The target is a cystathionine beta-synthase core domain protein from Pirellulaceae.

Target sequence: MRRAPISVAETDTIEEAVEKMSENHLSALPVIDEENCLTGILTVSDMLRMIRDAEQTLQADMAIYDESYLIVDLIRECLGDDAVSSVMSDATVVATQNDSVREVAQMMIKHQLHHVPVVSHDKQLVGIVSATDYVRFVAEMT

Starting binder: SLREEFEEEKREIERRLEEVERSRRSRRGKIRALIAIFLAAYRFLRRIGESIDDAEDEEEYEEYADLFISALYEFDRLVRDVLRRLR

Folding the sequences together gives this model.
Amino acid sequence: MRRAPISVAETDTIEEAVEKMSENHLSALPVIDEENCLTGILTVSDMLRMIRDAEQTLQADMAIYDESYLIVDLIRECLGDDAVSSVMSDATVVATQNDSVREVAQMMIKHQLHHVPVVSHDKQLVGIVSATDYVRFVAEMT
Amino acid sequence: SLREEFEEEKREIERRLEEVERSRRSRRGKIRALIAIFLAAYRFLRRIGESIDDAEDEEEYEEYADLFISALYEFDRLVRDVLRRLR
């Protein structure tokens, strides 16, 4: 588990989130509110869905709209001026600080997840566990 | 490798964006050219997504996921910069 989790706010733009993910080599970001409470998770799968939808929108709008200024606005919408909250996934699988390493691993296997956010009893974000954290942990034991 | 293909695609997109900016095309013609470049970038991003979906283990998944995020960041930044200048 990482000591100081990197996160984004629901109201941040996708562009801001992608920059943070790129700079930190992250494939998921926990999403928090103003009180540091977990509200969702933004994952690569969410981004892929966004890209697929954006491409379909661009192709459809090119066939329908002939006004170039409307197309520029639509391209900006497709490139992620939207808020993180509009793209993120609900964080339905969440660990607490009381969950063991084994219990969190079982959550990942059962739900086919690459990441599980970790919260306090007040639902405040305290960290995020990735499947690669387990690979690294095992490698370092040997 | 897919990383090498990304660097080549990035250079090609940069070249095409510079060509559009310097061209004597009408504004409408420049917008249409930019949309074509957007679609090419998005198709490349989807190719990376297929590699993510086909990843055999977590290390391979994370390698391709990292490439996807980097590519998305770079392509988005390049295209936004050009769109801002064409306002």
């Amino acid at each position: 588990m990482r000591r100081a989790p990197i996160s984004v706010a629901e109201t941040d733009t996708i562009e801001e989130a992608v920059e943070k993910m790129s700079e930190n080599h992250l494939s998921a970001l926990p999403v928090i509110d103003e009180e540091n409470c977990l509200t969702g998770i933004l994952t690569v799968s969410d981004m892929l869905r966004m890209i697929r939808d954006a491409e379909q929108t661009l192709q459809a709008d090119m066939a329908i709209y002939d006004e170039s200024y409307l197309i520029v606005d639509l391209i900006r919408e497709c490139l992620g001026d939207d808020a993180v909250s509009s793209v993120m996934s609900d964080a339905t699988v969440v660990a607490t600080q009381n969950d063991s390493v084994r219990e969190v691993a079982q959550m990942m296997i059962k739900h086919q997840l690459h990441h599980v956010p970790v919260v306090s009893h007040d639902k405040q974000l305290v960290g995020i566990v990735s499947a690669t954290d387990y690979v690294r942990f095992v490698a370092e034991m040997t | 490798s897919l990383r090498e293909e990304f660097e080549e695609e990035k250079r090609e997109i940069e070249r095409r964006l510079e060509e559009v900016e310097r061209s004597r095309r009408s504004r409408r013609g420049k917008i249409r050219a930019l949309i074509a470049i957007f679609l090419a970038a998005y198709r490349f991003l989807r190719r990376i997504g297929e590699s993510i979906d086909d990843a055999e283990d977590e290390e391979e998944y994370e390698e391709y996921a990292d490439l996807f995020i980097s590519a998305l960041y770079e392509f988005d930044r390049l295209v936004r910069d050009v769109l801002r200048r064409l306002r």

Nothing here rests on a binding measurement: every structure and every effect is a prediction.

## Variant 1: positions 46 and 69

Problem: What happens when the binder takes R46->P in helix 2 and I69->H in helix 3?

Solution: The variant comes out far behind in the prediction and is dropped. R46 forms a salt bridge with target E55, and I69 rests on target M21, S22 and V44; the variant has no reliable placement at all. Proline may disrupt the helix, and polar histidine may suit that largely hydrophobic patch poorly.

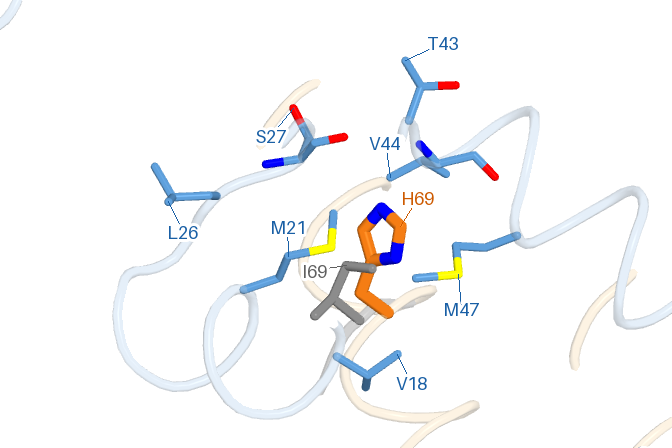
I69->H laid onto the earlier pose, with the old side chain gray, the new one orange, and target residues, including M21, V44 and M47, blue. Each close-up shows one of several predicted models, with close polar atoms joined by dashes; the text counts only contacts that most of the models share.

## Variant 2: positions 19 and 65

Problem: How does the binder respond to E19->A in helix 1 with A65->E in helix 3?

Solution: The pair is predicted to stabilize the complex and joins the parent sequence. Position 19 makes no lasting contact either way. A65 only grazes target S27 and V44, whereas the longer glutamate lies against both and hydrogen-bonds to S27. That is a plausible source of the gain, though untested alone.

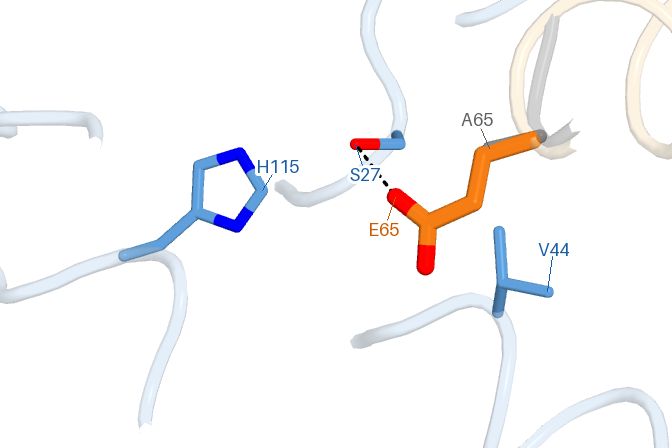
A65->E beside target S27, V44 and H115.

## Variant 3: positions 28 and 32

Problem: What do R28->P and R32->I, both in helix 2, do?

Solution: They are expected to reduce affinity sharply and are discarded. R28 hydrogen-bonds to the backbone of target loop residue D66, and R32 brushes target M62, Y65 and D66. Neither replacement holds a contact. Losing two positive, hydrogen-bonding side chains beside an acidic loop probably hurts.

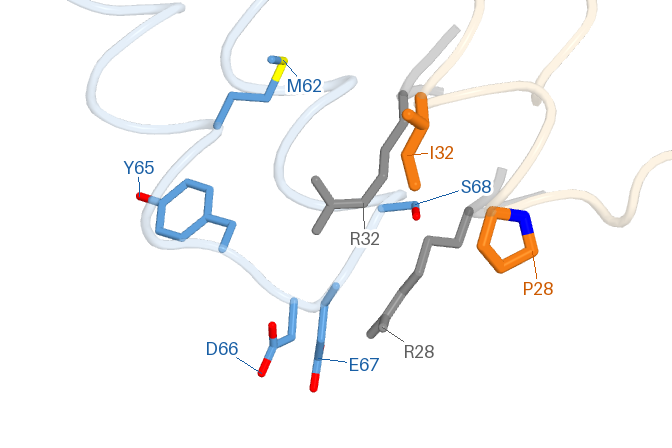
R28->P and R32->I near target M62, Y65 and D66.

## Variant 4: positions 61 and 69

Problem: Where do Y61->E and I69->Q leave the binder?

Solution: It is much less likely to bind, by the model, so the parent sequence stays. Y61 leans on target H114, and I69 on target M21, S22, V44 and M47. With both replaced, no dependable pose emerges. Polarity at 69 is again a suspect, but so is the lost ring at 61.

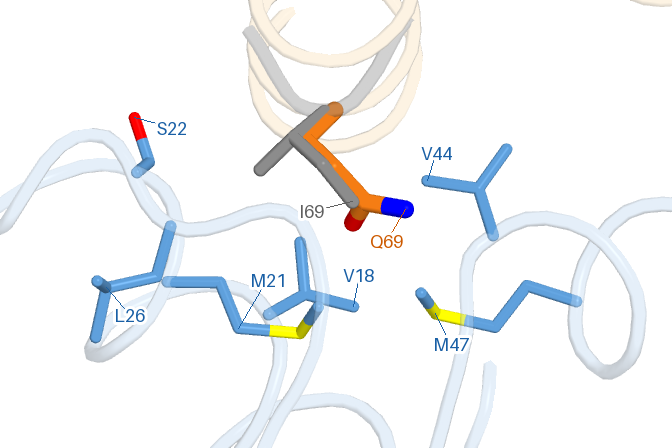
I69->Q laid onto the earlier pose, near target M21, S22, V44 and M47.

## Variant 5: positions 61 and 62

Problem: How do neighbouring threonines, Y61->T and E62->T, fare?

Solution: They come out behind in the prediction and are not kept. T61 scarcely reaches target H114, where the tyrosine rested. T62 preserves the glutamate's hydrogen bond to target T132 but not its packing. Both side chains may be too short, and threonine is also a modest helix former.

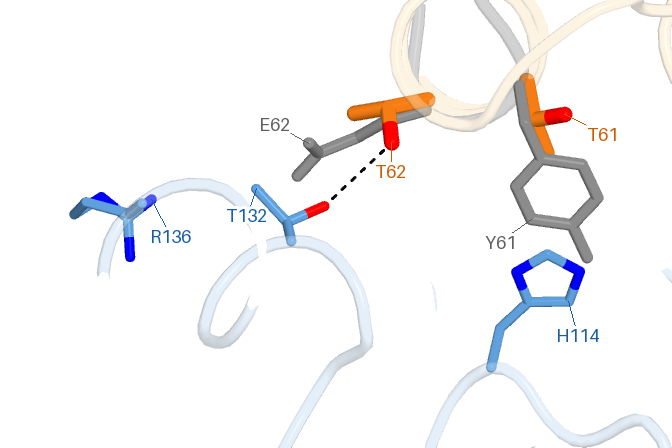
Y61->T and E62->T beside target H114, T132 and R136.

## Variant 6: positions 32 and 46

Problem: What follows from R32->A combined with R46->K?

Solution: The changes are predicted to destabilize the complex greatly and are set aside. K46 retains the salt bridge to target E55, while A32 gives up the arginine's light contacts with target M62, Y65 and D66. Binder R28 also loses its hydrogen bond to target D66. As in variant 3, removing R32 accompanies a large loss, though these few contacts hardly explain its size.

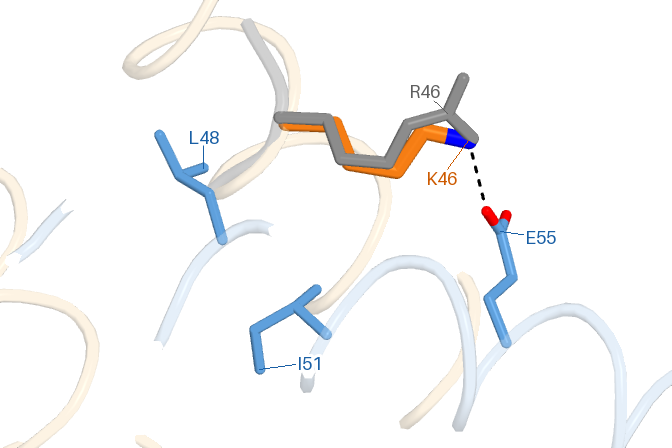
R46->K near target L48, I51 and E55.

## Variant 7: positions 28 and 35

Problem: What is the effect of R28->K together with I35->A?

Solution: This variant is expected to enhance affinity and becomes the parent sequence. K28 trades the arginine's backbone hydrogen bond for a salt bridge with target D66. A35 still touches target M62 and I75 but no longer I71. The charge pair may help, or the smaller side chain may let the helix settle more comfortably.

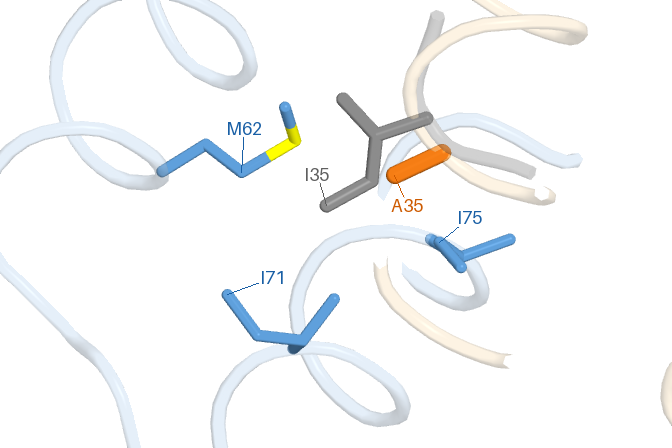
I35->A facing target M62, I71 and I75.

## Variant 8: positions 61 and 69

Problem: What if the changes are Y61->H and I69->V?

Solution: The variant comes out about level in the prediction, and the parent sequence is retained. H61 lies against target H114 as tyrosine does. V69 keeps target M21 and S22 but falls short of V44 and M47. In contrast to variant 4, a ring at 61 and a hydrophobic side chain at 69 remain, which seems to suffice.

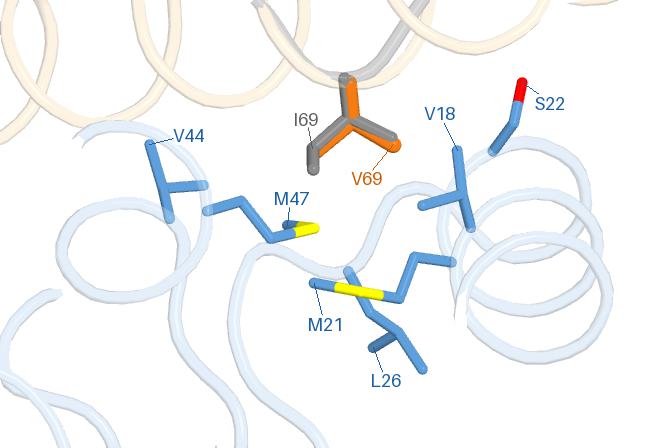
I69->V near target M21, S22, V44 and M47.

## Variant 9: positions 39 and 72

Problem: How does the binder fare with two aromatics, L39->F and L72->W?

Solution: It is less likely to bind, by the model, and both are dropped. F39 adds target M62 to the leucine's E55, L58 and Q59. W72 spreads beyond target V18 and I51 to I14, M47, M50 and G80. Yet binder R32 loses hydrogen bonds to the target backbone at M62 and Y65, so the added bulk may displace other contacts.

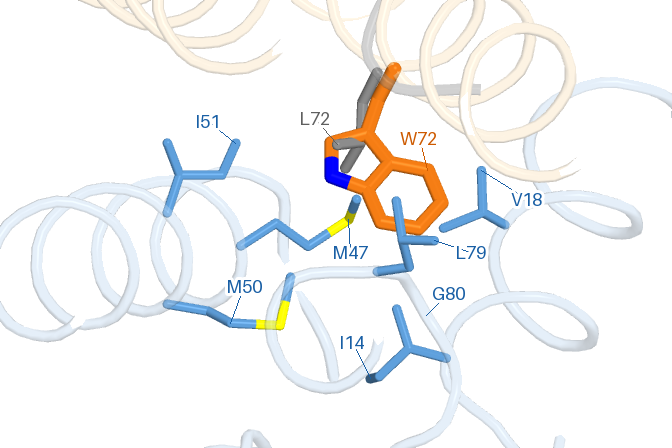
L72->W among target I14, V18, M47, M50 and I51.

## Variant 10: positions 29 and 38

Problem: What comes of G29->E and F38->L in helix 2?

Solution: The pair comes out ahead in the prediction and is carried forward. Position 29 has no stable contact before or after, though glutamate generally favors a helix more than glycine. L38 keeps the phenylalanine's hydrophobic partners, target L58, I75 and L79, and releases C78. Elsewhere, binder E50 gains a salt bridge with target R52. Either change could be responsible.

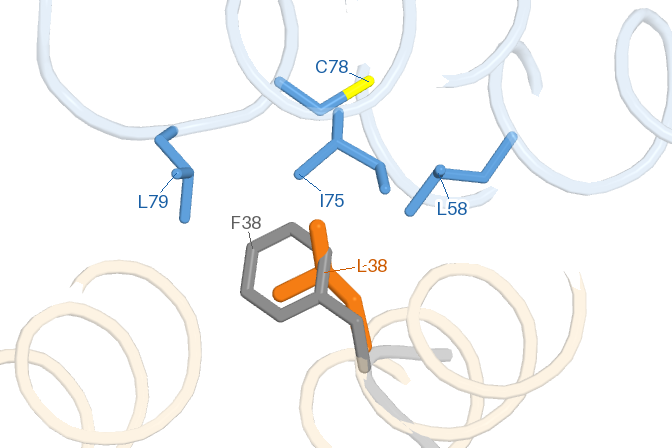
F38->L beside target L58, I75, C78 and L79.

## Variant 11: positions 72 and 76

Problem: What do L72->I and D76->F do in helix 3?

Solution: They are predicted to destabilize the complex, so neither is adopted. I72 meets target V18 and M47 just as leucine does. F76 removes a like-charge encounter with target E15 and covers I14, E15, V18, L79 and G80, but gives up the aspartate's hydrogen bond to the G80 backbone. That bond may be worth more than the extra packing, or isoleucine may fit less well.

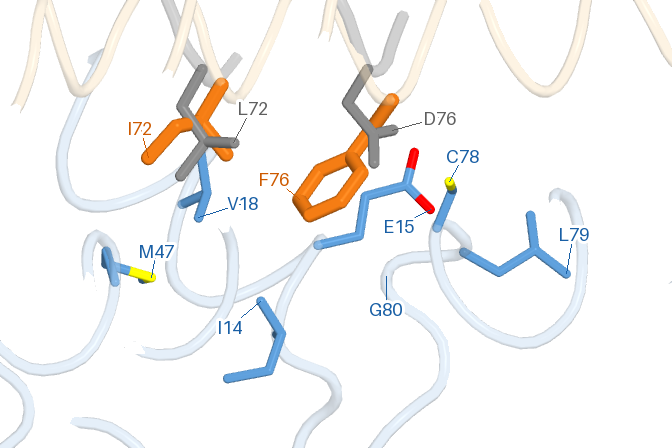
L72->I and D76->F near target E15, V18, M47 and G80.

## Variant 12: positions 42 and 66

Problem: How do the binder changes Y42->F and D66->L compare with the parent sequence?

Solution: Expected affinity is about unchanged, and the pair is not kept. F42 still lies on target I51, A54 and C78 but lacks the hydroxyl that bonds to the C78 backbone. L66 exchanges a hydrogen bond to target H25 for packing along H25, L26 and S27. Both changes may be neutral, or they may cancel.

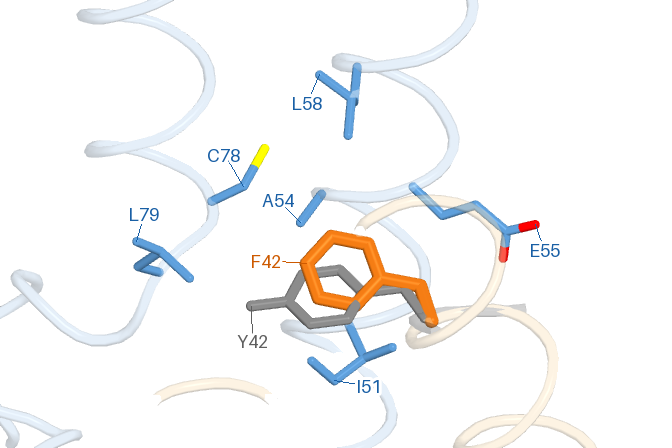
Y42->F near target I51, A54, E55 and C78.

## Variant 13: positions 31, 66, 69 and 70

Problem: What happens when the binder takes I31->L, D66->L, I69->V and S70->E together?

Solution: It is more likely to bind, by the model, and all four enter the parent sequence. L31 adds target S68 to I71 and V72. L66 again lines target H25 through S27, V69 keeps M21 and S22, and E70, like the serine, only skims S22. Binder R32 gains a salt bridge with target D66. L66 and V69 each appeared in a level variant, so the gain may depend on the combination or on the other changes.

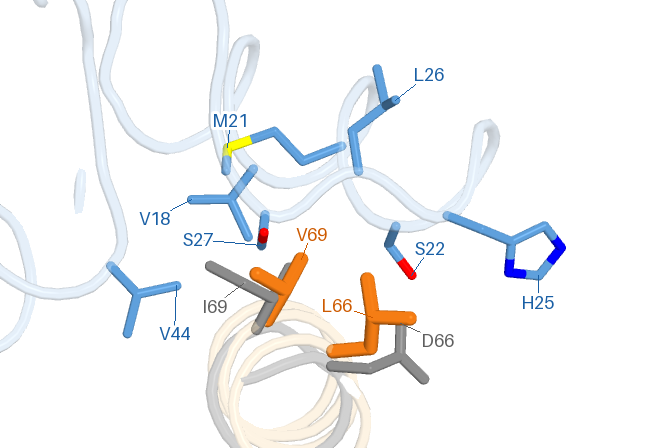
Binder D66->L and I69->V beside target M21, S22, H25, L26 and S27.

## Variant 14: positions 28 and 87

Problem: What results from K28->Q with R87->W at the binder's C-terminus?

Solution: The complex is predicted to be about as stable as before, and the parent sequence stands. Q28 loses the lysine's salt bridge and backbone hydrogen bond with target D66. W87 removes a positive charge near target R76 and settles on target S68, Y69 and V72. A loss at one position may offset a gain at the other.

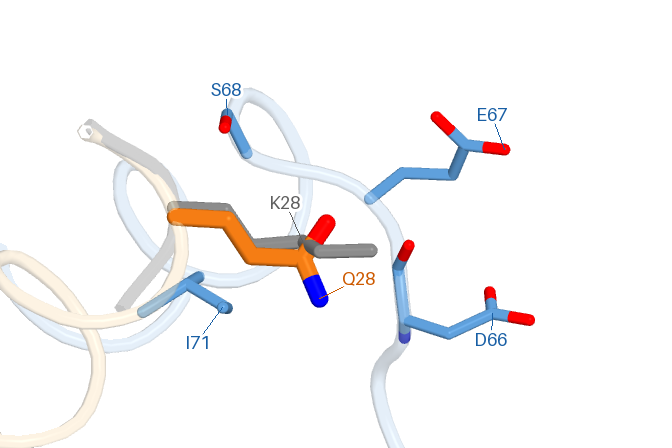
K28->Q near target D66, E67, S68 and I71.

## Variant 15: positions 31, 45, 58 and 76

Problem: How does the set L31->Y, L45->A, E58->D and D76->I perform?

Solution: It is expected to reduce affinity greatly and is discarded. Y31 loses target S68, I71 and V72, A45 loses I51, and D58 loses H114, A131 and V135. I76 touches target E15 and V18 but forfeits the hydrogen bond to G80. Tyrosine may be too bulky, and alanine and aspartate too short, but their effects cannot be separated.

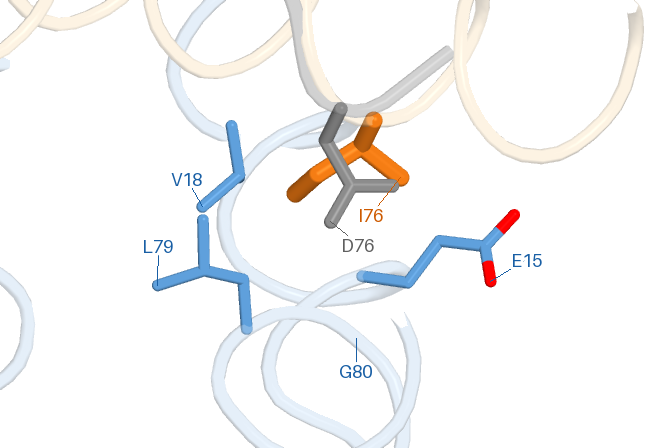
D76->I near target E15, V18, L79 and G80.

## Variant 16: positions 58, 59, 80 and 87

Problem: What about E58->L, E59->R, R80->M and R87->E?

Solution: The variant comes out far behind in the prediction and is dropped. L58 keeps target A131 and V135 but cannot hydrogen-bond to H114. M80 loses the arginine's salt bridge with target D81 and its packing on E15 and L79. R59 and E87 hold no contacts, where their predecessors sat near target V135 and R76. The lost polar links are plausible causes.

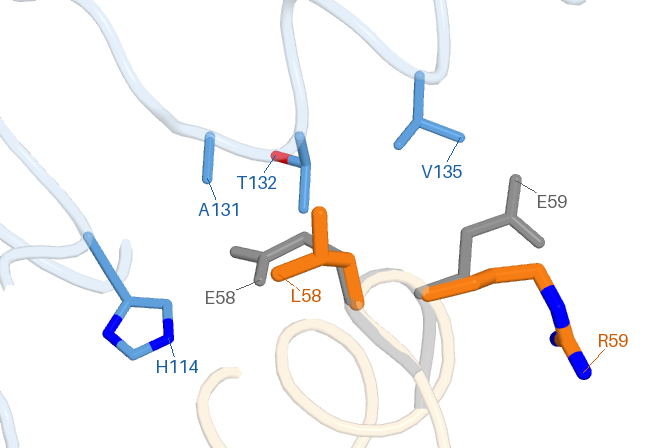
E58->L and E59->R near target H114, A131, T132 and V135.

## What the target wants

The best design is variant 13, which comes out far ahead of the starting binder in the prediction: SLREEFEEEKREIERRLEAVERSRRSRKEKLRALAAILLAAYRFLRRIGESIDDAEDEEEYEEYELLFVEALYEFDRLVRDVLRRLR

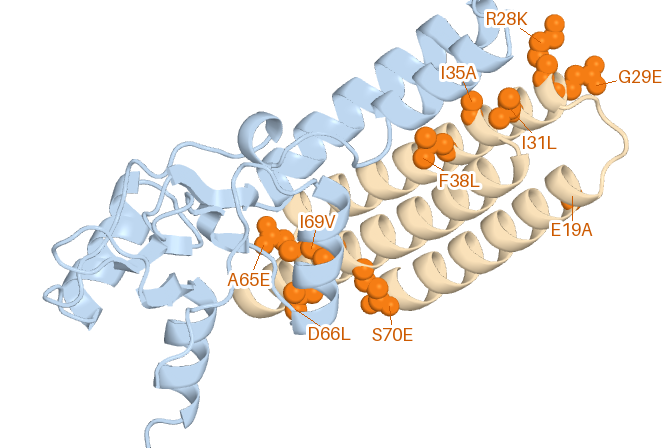
The whole final complex, with the target pale blue, the binder pale orange, and side chains that differ from the start as orange spheres.

Binder helices 2 and 3 carry the interface, and since changes always came in groups, each preference is an inference. The predictions favor modest hydrophobic side chains at binder 31, 35, 38 and 39, facing target L58, M62, I71, V72 and I75, and at binder 69 and 72, facing target V18, M21 and M47. Rings suit binder 42 and 61, leucine fits at 45 and 66, and the unvaried F68 and Y73 add packing.

Around this core, they favor positive side chains at binder 28 and 32 for target D66, at 43 and 46 for target E55, and at 80 for target D81. Glutamates at binder 58, 62 and 65 hydrogen-bond to target H114, T132 and S27, and binder D76 to the target's G80 backbone.

The predictions argue against proline in helix 2, losing R32, polar residues at 69, and added bulk at 31, 39, 72 or 76, even where it brings more contacts.